Biochemist: How does a small binder grip a surface where greasy side chains lie among acidic ones? It has to bury the former without stranding the charges. Our target is a TFIIB-type zinc ribbon-containing protein from Bacillales.

Target sequence: MASIMYAIQCPSCGRSAYVDDYYKTDEKYIFCGVCGYYSTKTIEKYTENSFKYKEEECEGHGMFVLENKDGNCKKVKLSDSLTDEQLEELMESLMEENVNQEKSYLMSFKNGEFTILFGNPPEHFQLSFEEYRKKMIAKYGAPEYGFMVPIER

Starting minibinder: GSFVLPVKDEEDERKALEIFDLLRKAHASGKLSKDVIREALKIAKGSKNLQIVLLMAVMYVMRQ

Computed backbone of the complex, before any changes:
């Protein structure tokens, strides 16, 4: 199933969210890596000549990001209801030797404001969507369709 | 660098300091382990703010 990928303004924080758009079935996945907002529209049921969709949306409350020395990331949105077991596993991951402590961070988003609780999140997370859009178009060129703002590869 | 503790009241602040002390001592002695994390989780139990503090504390001590 083919999809197109582009950036949009995050409805929760006004920065940049990623969209995975399955335009042939009108399915869509939206996730903001800055504040943790997400929205999904997926097919729940097929009928003879139509689709019935399930829609979910969760406001952004911040992100915890653990980066390994090889560059792989584990990303956990702060609004997740984590069990004690999941927290224990996450803490054990933080104690592993392969963790890049300098690139790991914890950032909250509350009442329209970001607070860096620990670490140094990427500088481009400070860009508004319009600033991000201009930067991405300058770097990768204007897309064939104007709404398809390029994303960082 | 500095950081902000997301605690609501004096009781949470005391528990936050207890968590930091427990983890710092265990790390300094080379004894930071799964059992120590479980003890810290008991202190933070029932408080999402203290669970965030626990995350901050582990990140802090692992950078020392």
């Amino acid at each position: 199933m083919a999809s197109i990928m582009y950036a949009i303004q995050c409805p929760s924080c006004g920065r940049s969210a990623y969209v995975d758009d399955y335009y042939k079935t009108d399915e869509k996945y939206i996730f903001c890596g800055v504040c943790g907002y997400y929205s999904t529209k997926t097919i729940e049921k097929y009928t003879e000549n139509s689709f019935k969709y399930k829609e979910e949306e969760c406001e952004g409350h911040g992100m915890f990001v653990l980066e390994n020395k090889d560059g792989n990331c584990k990303k956990v949105k702060l609004s997740d209801s984590l069990t004690d077991e999941q927290l224990e596993e996450l803490m054990e991951s933080l104690m592993e030797e392969n963790v890049n402590q300098e690139k790991s961070y914890l950032m909250s988003f509350k009442n329209g404001e970001f607070t860096i609780l620990f670490g140094n999140p990427p500088e481009h997370f400070q860009l508004s969507f319009e600033e991000y859009r201009k930067k991405m178009i300058a770097k990768y060129g204007a897309p064939e369709y104007g709404f398809m703002v390029p994303i960082e590869r | 660098g500095s950081f902000v503790l997301p605690v609501k009241d004096e009781e949470d602040e005391r528990k936050a300091l207890e968590i930091f002390d427990l983890l710092r001592k265990a790390h300094a002695s080379g004894k930071l382990s799964k059992d120590v994390i479980r003890e810290a989780l008991k202190i933070a139990k029932g408080s999402k703010n203290l669970q965030i503090v626990l995350l901050m504390a582990v990140m802090y001590v692992m950078r020392q």

Structural biologist: The binder approaches mainly with its second and third helices. All structures and outcomes here come from a model that predicts and scores the interface, and none is experimentally confirmed.

Biochemist: What happens with I37->V and R63->L?

Structural biologist: In the binder's second helix, I37 contacts target E88, M91 and M95. Its loop residue R63 touches target Q101 and F118 and forms a salt bridge with E102. The pair ranks worse, with no reliable pose. Shortening I37 or removing the charge could be responsible.

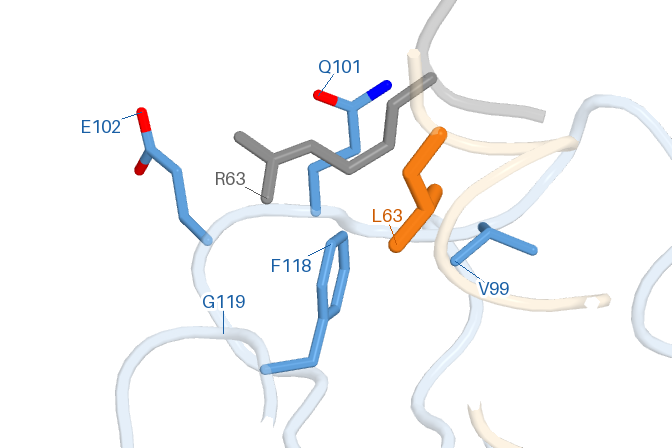
R63->L near target Q101, E102 and F118, with the old side chain gray, the new one orange and target residues blue. Here and below, any dashes link polar atoms that lie close in one sampled model; the description keeps to bonds found in a majority of the models.

Biochemist: And Y60->F with M62->K, in the third helix?

Structural biologist: Y60 rests against target F118, and M62 against target M95. Predicted affinity decreases, and the binder's placement becomes uncertain. Lysine may suit that nonpolar contact poorly, but the lost hydroxyl could also matter.

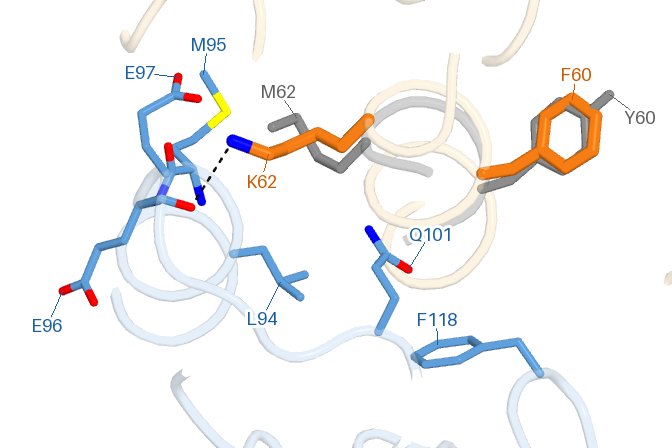
Y60->F and M62->K near target L94, M95 and F118.

Biochemist: What about K48->R?

Structural biologist: K48, in the third helix, only grazes target S81. The prediction is essentially unchanged. Arginine contacts target D80 and hydrogen-bonds to its backbone, perhaps gaining little because water competes for such bonds. The starting design remains the current lead.

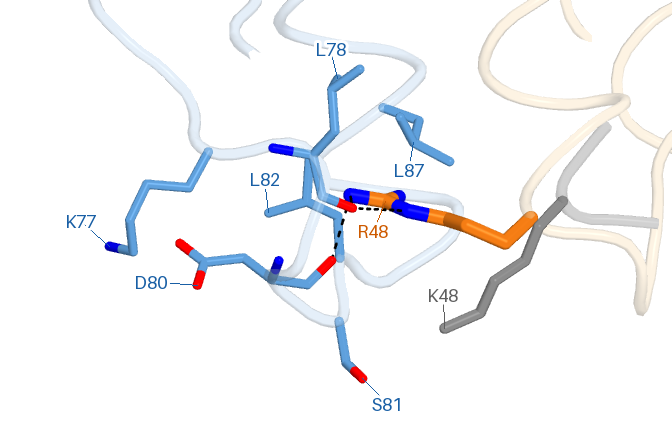
K48->R near target D80 and S81.

Biochemist: Suppose Y60->W accompanies M62->K.

Structural biologist: These again alter the contacts with target F118 and M95. The variant comes out behind in the prediction and lacks a dependable pose. The shared lysine is a suspect, though neither aromatic replacement is tested alone.

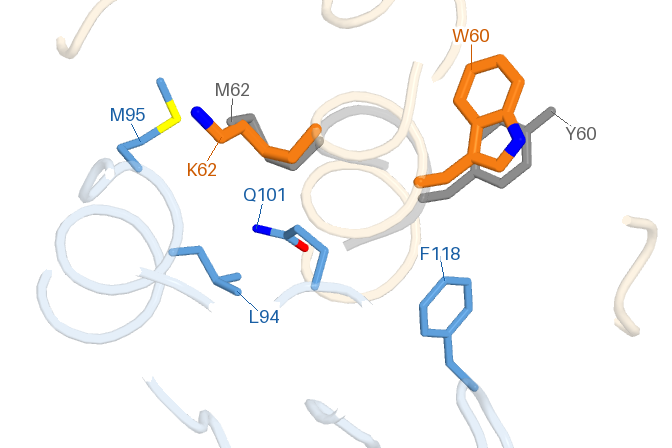
Y60->W and M62->K near target M95 and F118.

Biochemist: How does I37->Y fare?

Structural biologist: It replaces the isoleucine lying against target E88, M91 and M95, and is predicted to destabilize the complex. No convincing arrangement emerges. A rigid phenol ring may fit this spot poorly.

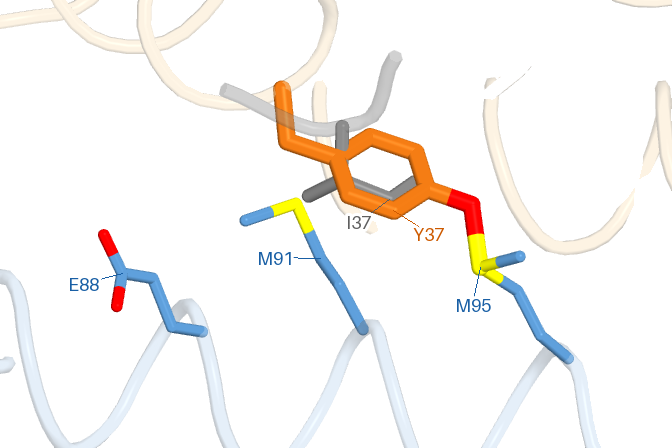
I37->Y near target E88, M91 and M95.

Biochemist: And F3->L, in the binder's N-terminal loop?

Structural biologist: F3 just brushes target L117. Predicted affinity increases, so this becomes the current lead. L3 settles against target F118, suggesting that the smaller, branched side chain fits that hydrophobic patch more easily.

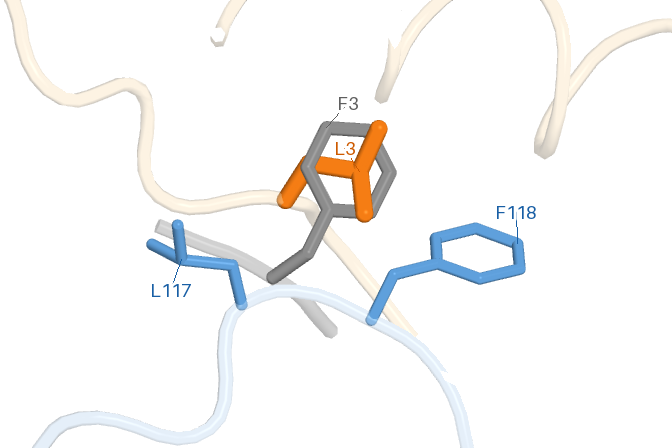
F3->L near target L117 and F118.

Biochemist: With L3 in place, what do V4->M and M62->W do?

Structural biologist: V4, in the same loop, skims target L117, while M62 contacts target M95. The combination is inferior by the score. Both replacements keep those partners, and new contacts appear, including binder V58 with target M95. However, binder L3 loses target F118, and binder M59 loses target F64 and S104, which may outweigh the gains.

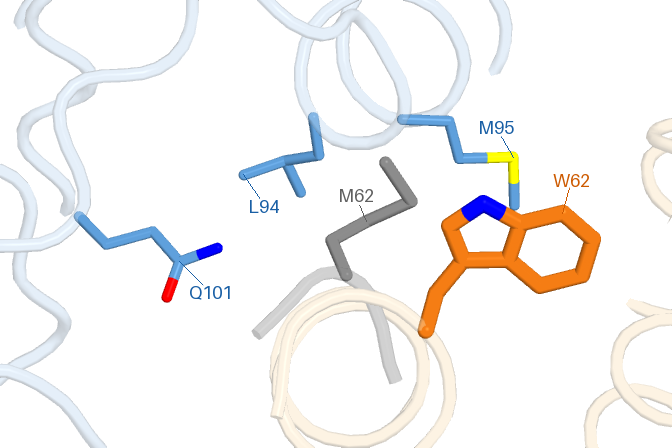
M62->W near target L94, M95 and Q101.

Biochemist: And V4->M alone?

Structural biologist: Starting from valine's faint contact with target L117, it ranks worse than the current lead. Methionine finds no lasting partner, so its extra length apparently buries nothing useful.

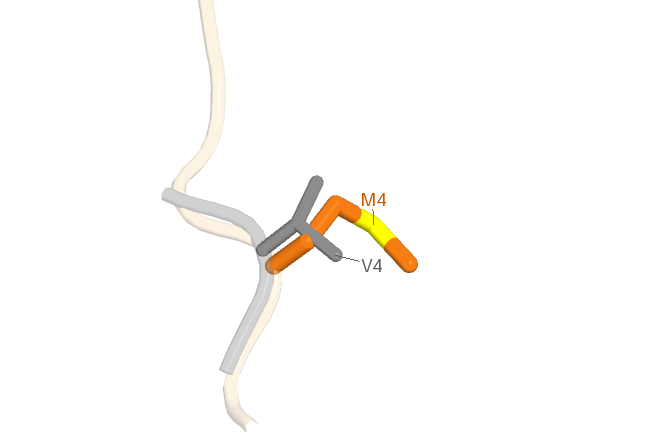
V4->M, with no target residue close enough to be drawn.

Biochemist: What does K15->M do?

Structural biologist: K15 lies in the first helix, with no consistent target contact. Predicted affinity stays about level. Methionine makes none either, as expected away from the interface, and the current lead stands.

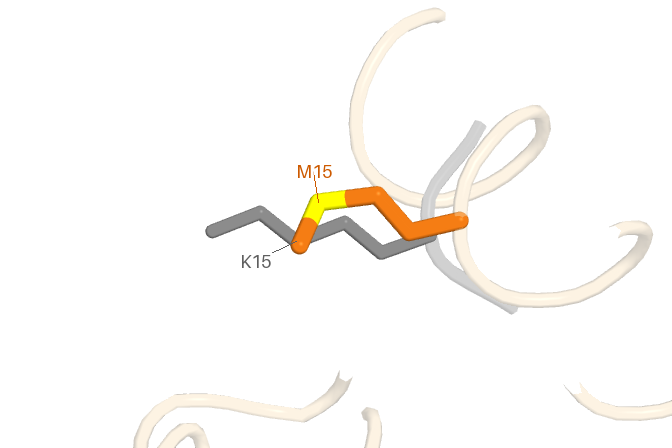
K15->M, with no target residue near enough to show.

Biochemist: How about R38->L with I52->Q?

Structural biologist: R38, in the second helix, forms a salt bridge with target E88. I52, in the third, leans on target L78. This variant comes out far behind in the prediction, without a trustworthy pose. It removes a charge pair and makes a greasy contact polar, and either could be costly.

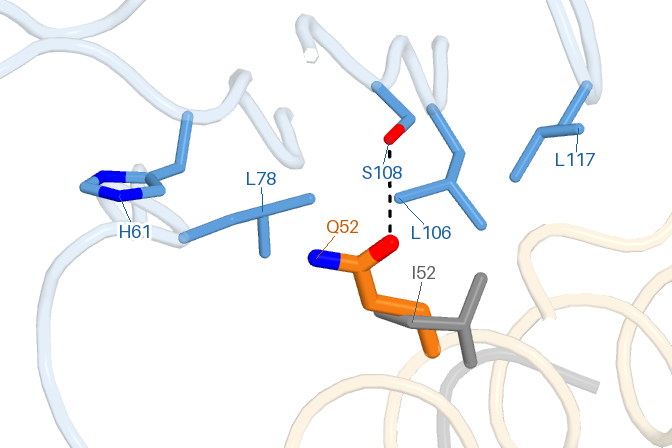
I52->Q near target L78, L106 and L117.

Biochemist: And M62->W by itself?

Structural biologist: Replacing the methionine against target M95 is predicted to destabilize the complex. Tryptophan keeps that contact, but binder L3 loses target F118 and binder M59 loses target Y105. In this setting, the bulky ring may shift the surrounding packing.

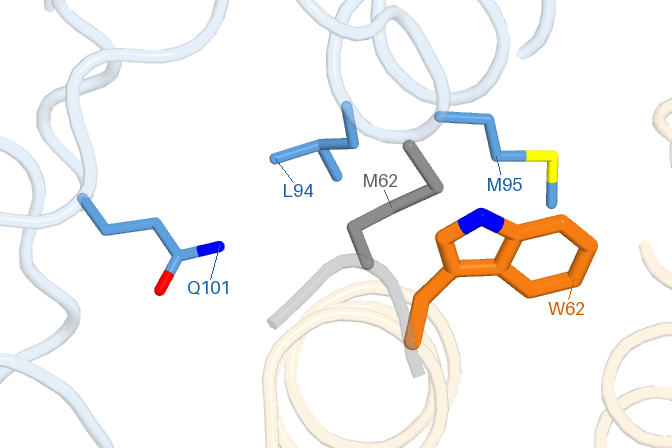
M62->W near target L94, M95 and Q101.

Biochemist: What about I37->M with M62->L?

Structural biologist: Both original residues touch target M95, and I37 also meets E88 and M91. The pair ranks far worse. L62 adds target L94, but M37 loses target E88, as does binder L41, while binder L3 and Y60 both leave target F118. Shape seems to matter even among hydrophobic residues, though the two effects cannot be separated.

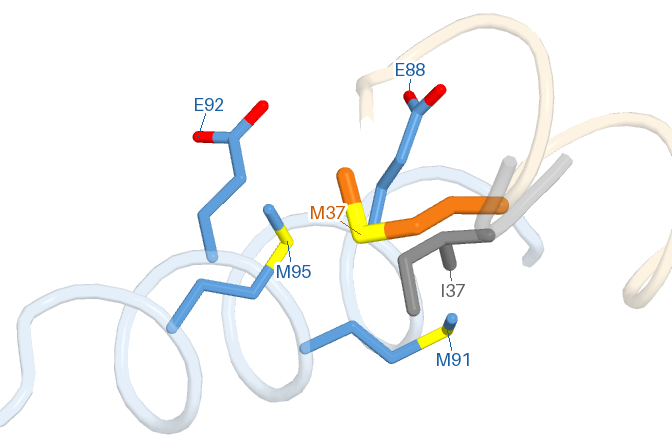
I37->M near target E88, M91, E92 and M95.

Biochemist: And M62->W with R63->F?

Structural biologist: M62 contacts target M95, while R63 lies against target Q101 and F118 and pairs with E102. Predicted affinity increases greatly, and both mutations enter the current lead. W62 stays on M95, and F63 nestles among target L94, V99, Q101, S104 and F118. Binder P6 and I52 gain target L117 and L106, respectively, although binder L3 loses F118.

Since W62 alone ranks worse, adding F63 makes the difference, probably by burying enough nonpolar surface to repay the lost salt bridge. Whether it needs W62 is untested.

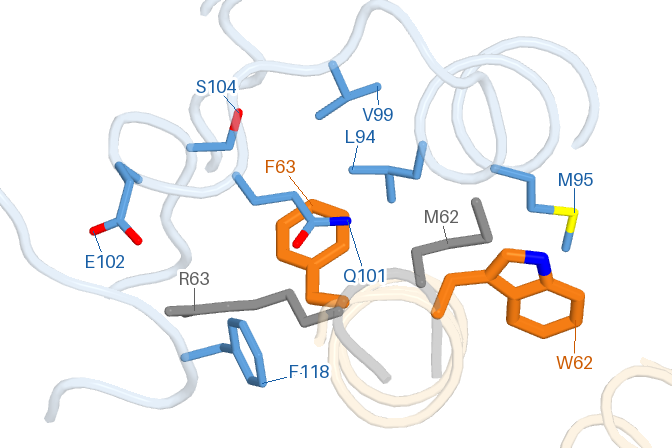
R63->F and M62->W near target L94, M95, V99, Q101, S104 and F118.

Biochemist: From there, what do K34->Q and L55->Q do?

Structural biologist: K34, in the second helix, forms salt bridges with target E88 and E92. L55, in the third, contacts target F64. The variant is far inferior by the score, and its pose is unresolved. Glutamine supplies neither lysine's charge nor leucine's greasy surface, so either loss could explain it.

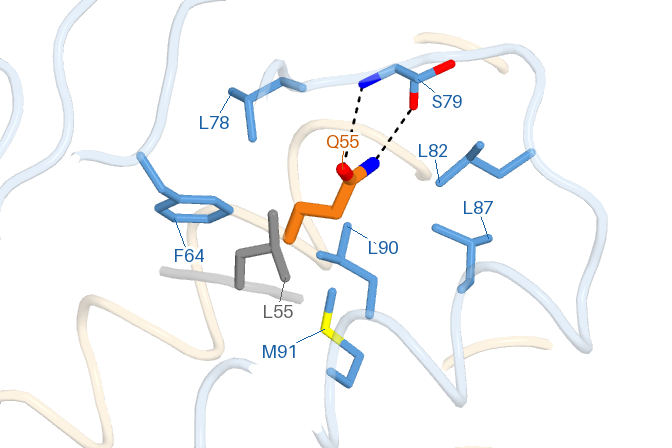
L55->Q near target F64, L87, L90 and M91.

Biochemist: And V4->L with M56->T?

Structural biologist: V4 now sits against target L117, and third-helix M56 spans target L106 and L117. The pair comes out far behind in the prediction. Both replacements only graze those partners, and the contacts of binder P6 with L117, I52 with L106 and V58 with target M95 disappear. Threonine may be too short and polar, though L4 could contribute.

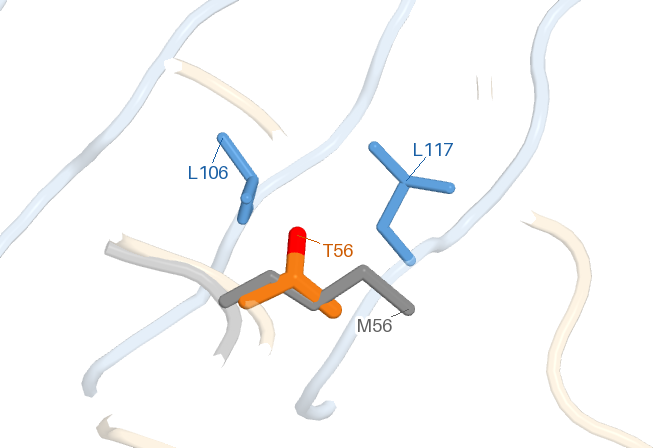
M56->T near target L106 and L117.

Biochemist: What about M56->K with F63->D?

Structural biologist: M56 covers target L106 and L117, and F63 occupies the hollow around target L94, V99 and F118. The mutations are predicted to destabilize the complex severely, leaving no credible pose. Each puts a charge against nonpolar surface, where shedding water is likely expensive.

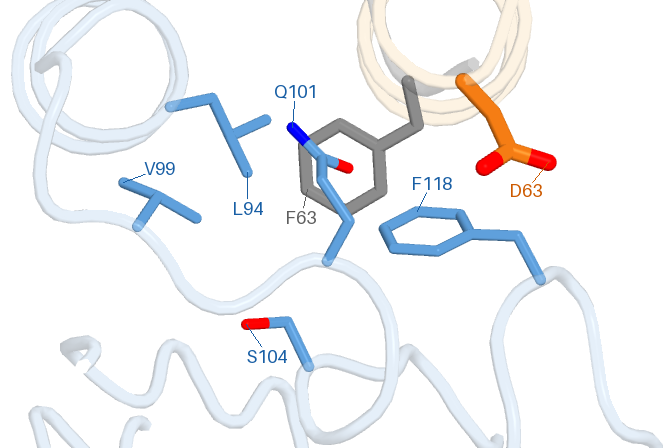
F63->D near target L94, V99, Q101, S104 and F118.

Biochemist: Which design is best overall?

Structural biologist: The one carrying F3->L, M62->W and R63->F. It ranks far better than the start, with a confidently predicted interface.

Final sequence: GSLVLPVKDEEDERKALEIFDLLRKAHASGKLSKDVIREALKIAKGSKNLQIVLLMAVMYVWFQ

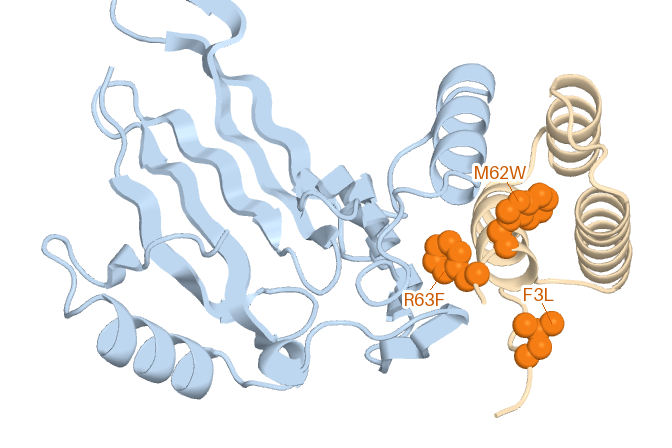
The final complex, with the target pale blue, the binder pale orange and side chains that differ from the start as orange spheres.

Biochemist: So what does this target want from a binder?

Structural biologist: The predictions favor a hydrophobic third-helix face, with binder I52, L55, M56, V58 and M59 covering target L78, F64, L106, L117, M91 and L94, and Y60 against F118. Just beyond it, they favor phenylalanine at binder position 63, among target L94, V99 and F118. Tryptophan at 62 covers target M95, but comes out ahead only alongside F63.

On the binder's second helix, the modelled interface uses isoleucine at 37 against target M91, and positive K34 and R38 facing the acidic patch of target E88 and E92. In the binder's N-terminal loop, the predictions favor valine at 4 and leucine over phenylalanine at 3, although L3's contact does not persist.

They disfavor tyrosine at binder position 37 and methionine at 4. They also argue against removing the charges at 34 and 38, or placing polar or charged residues on the hydrophobic face, though that evidence comes from paired mutations.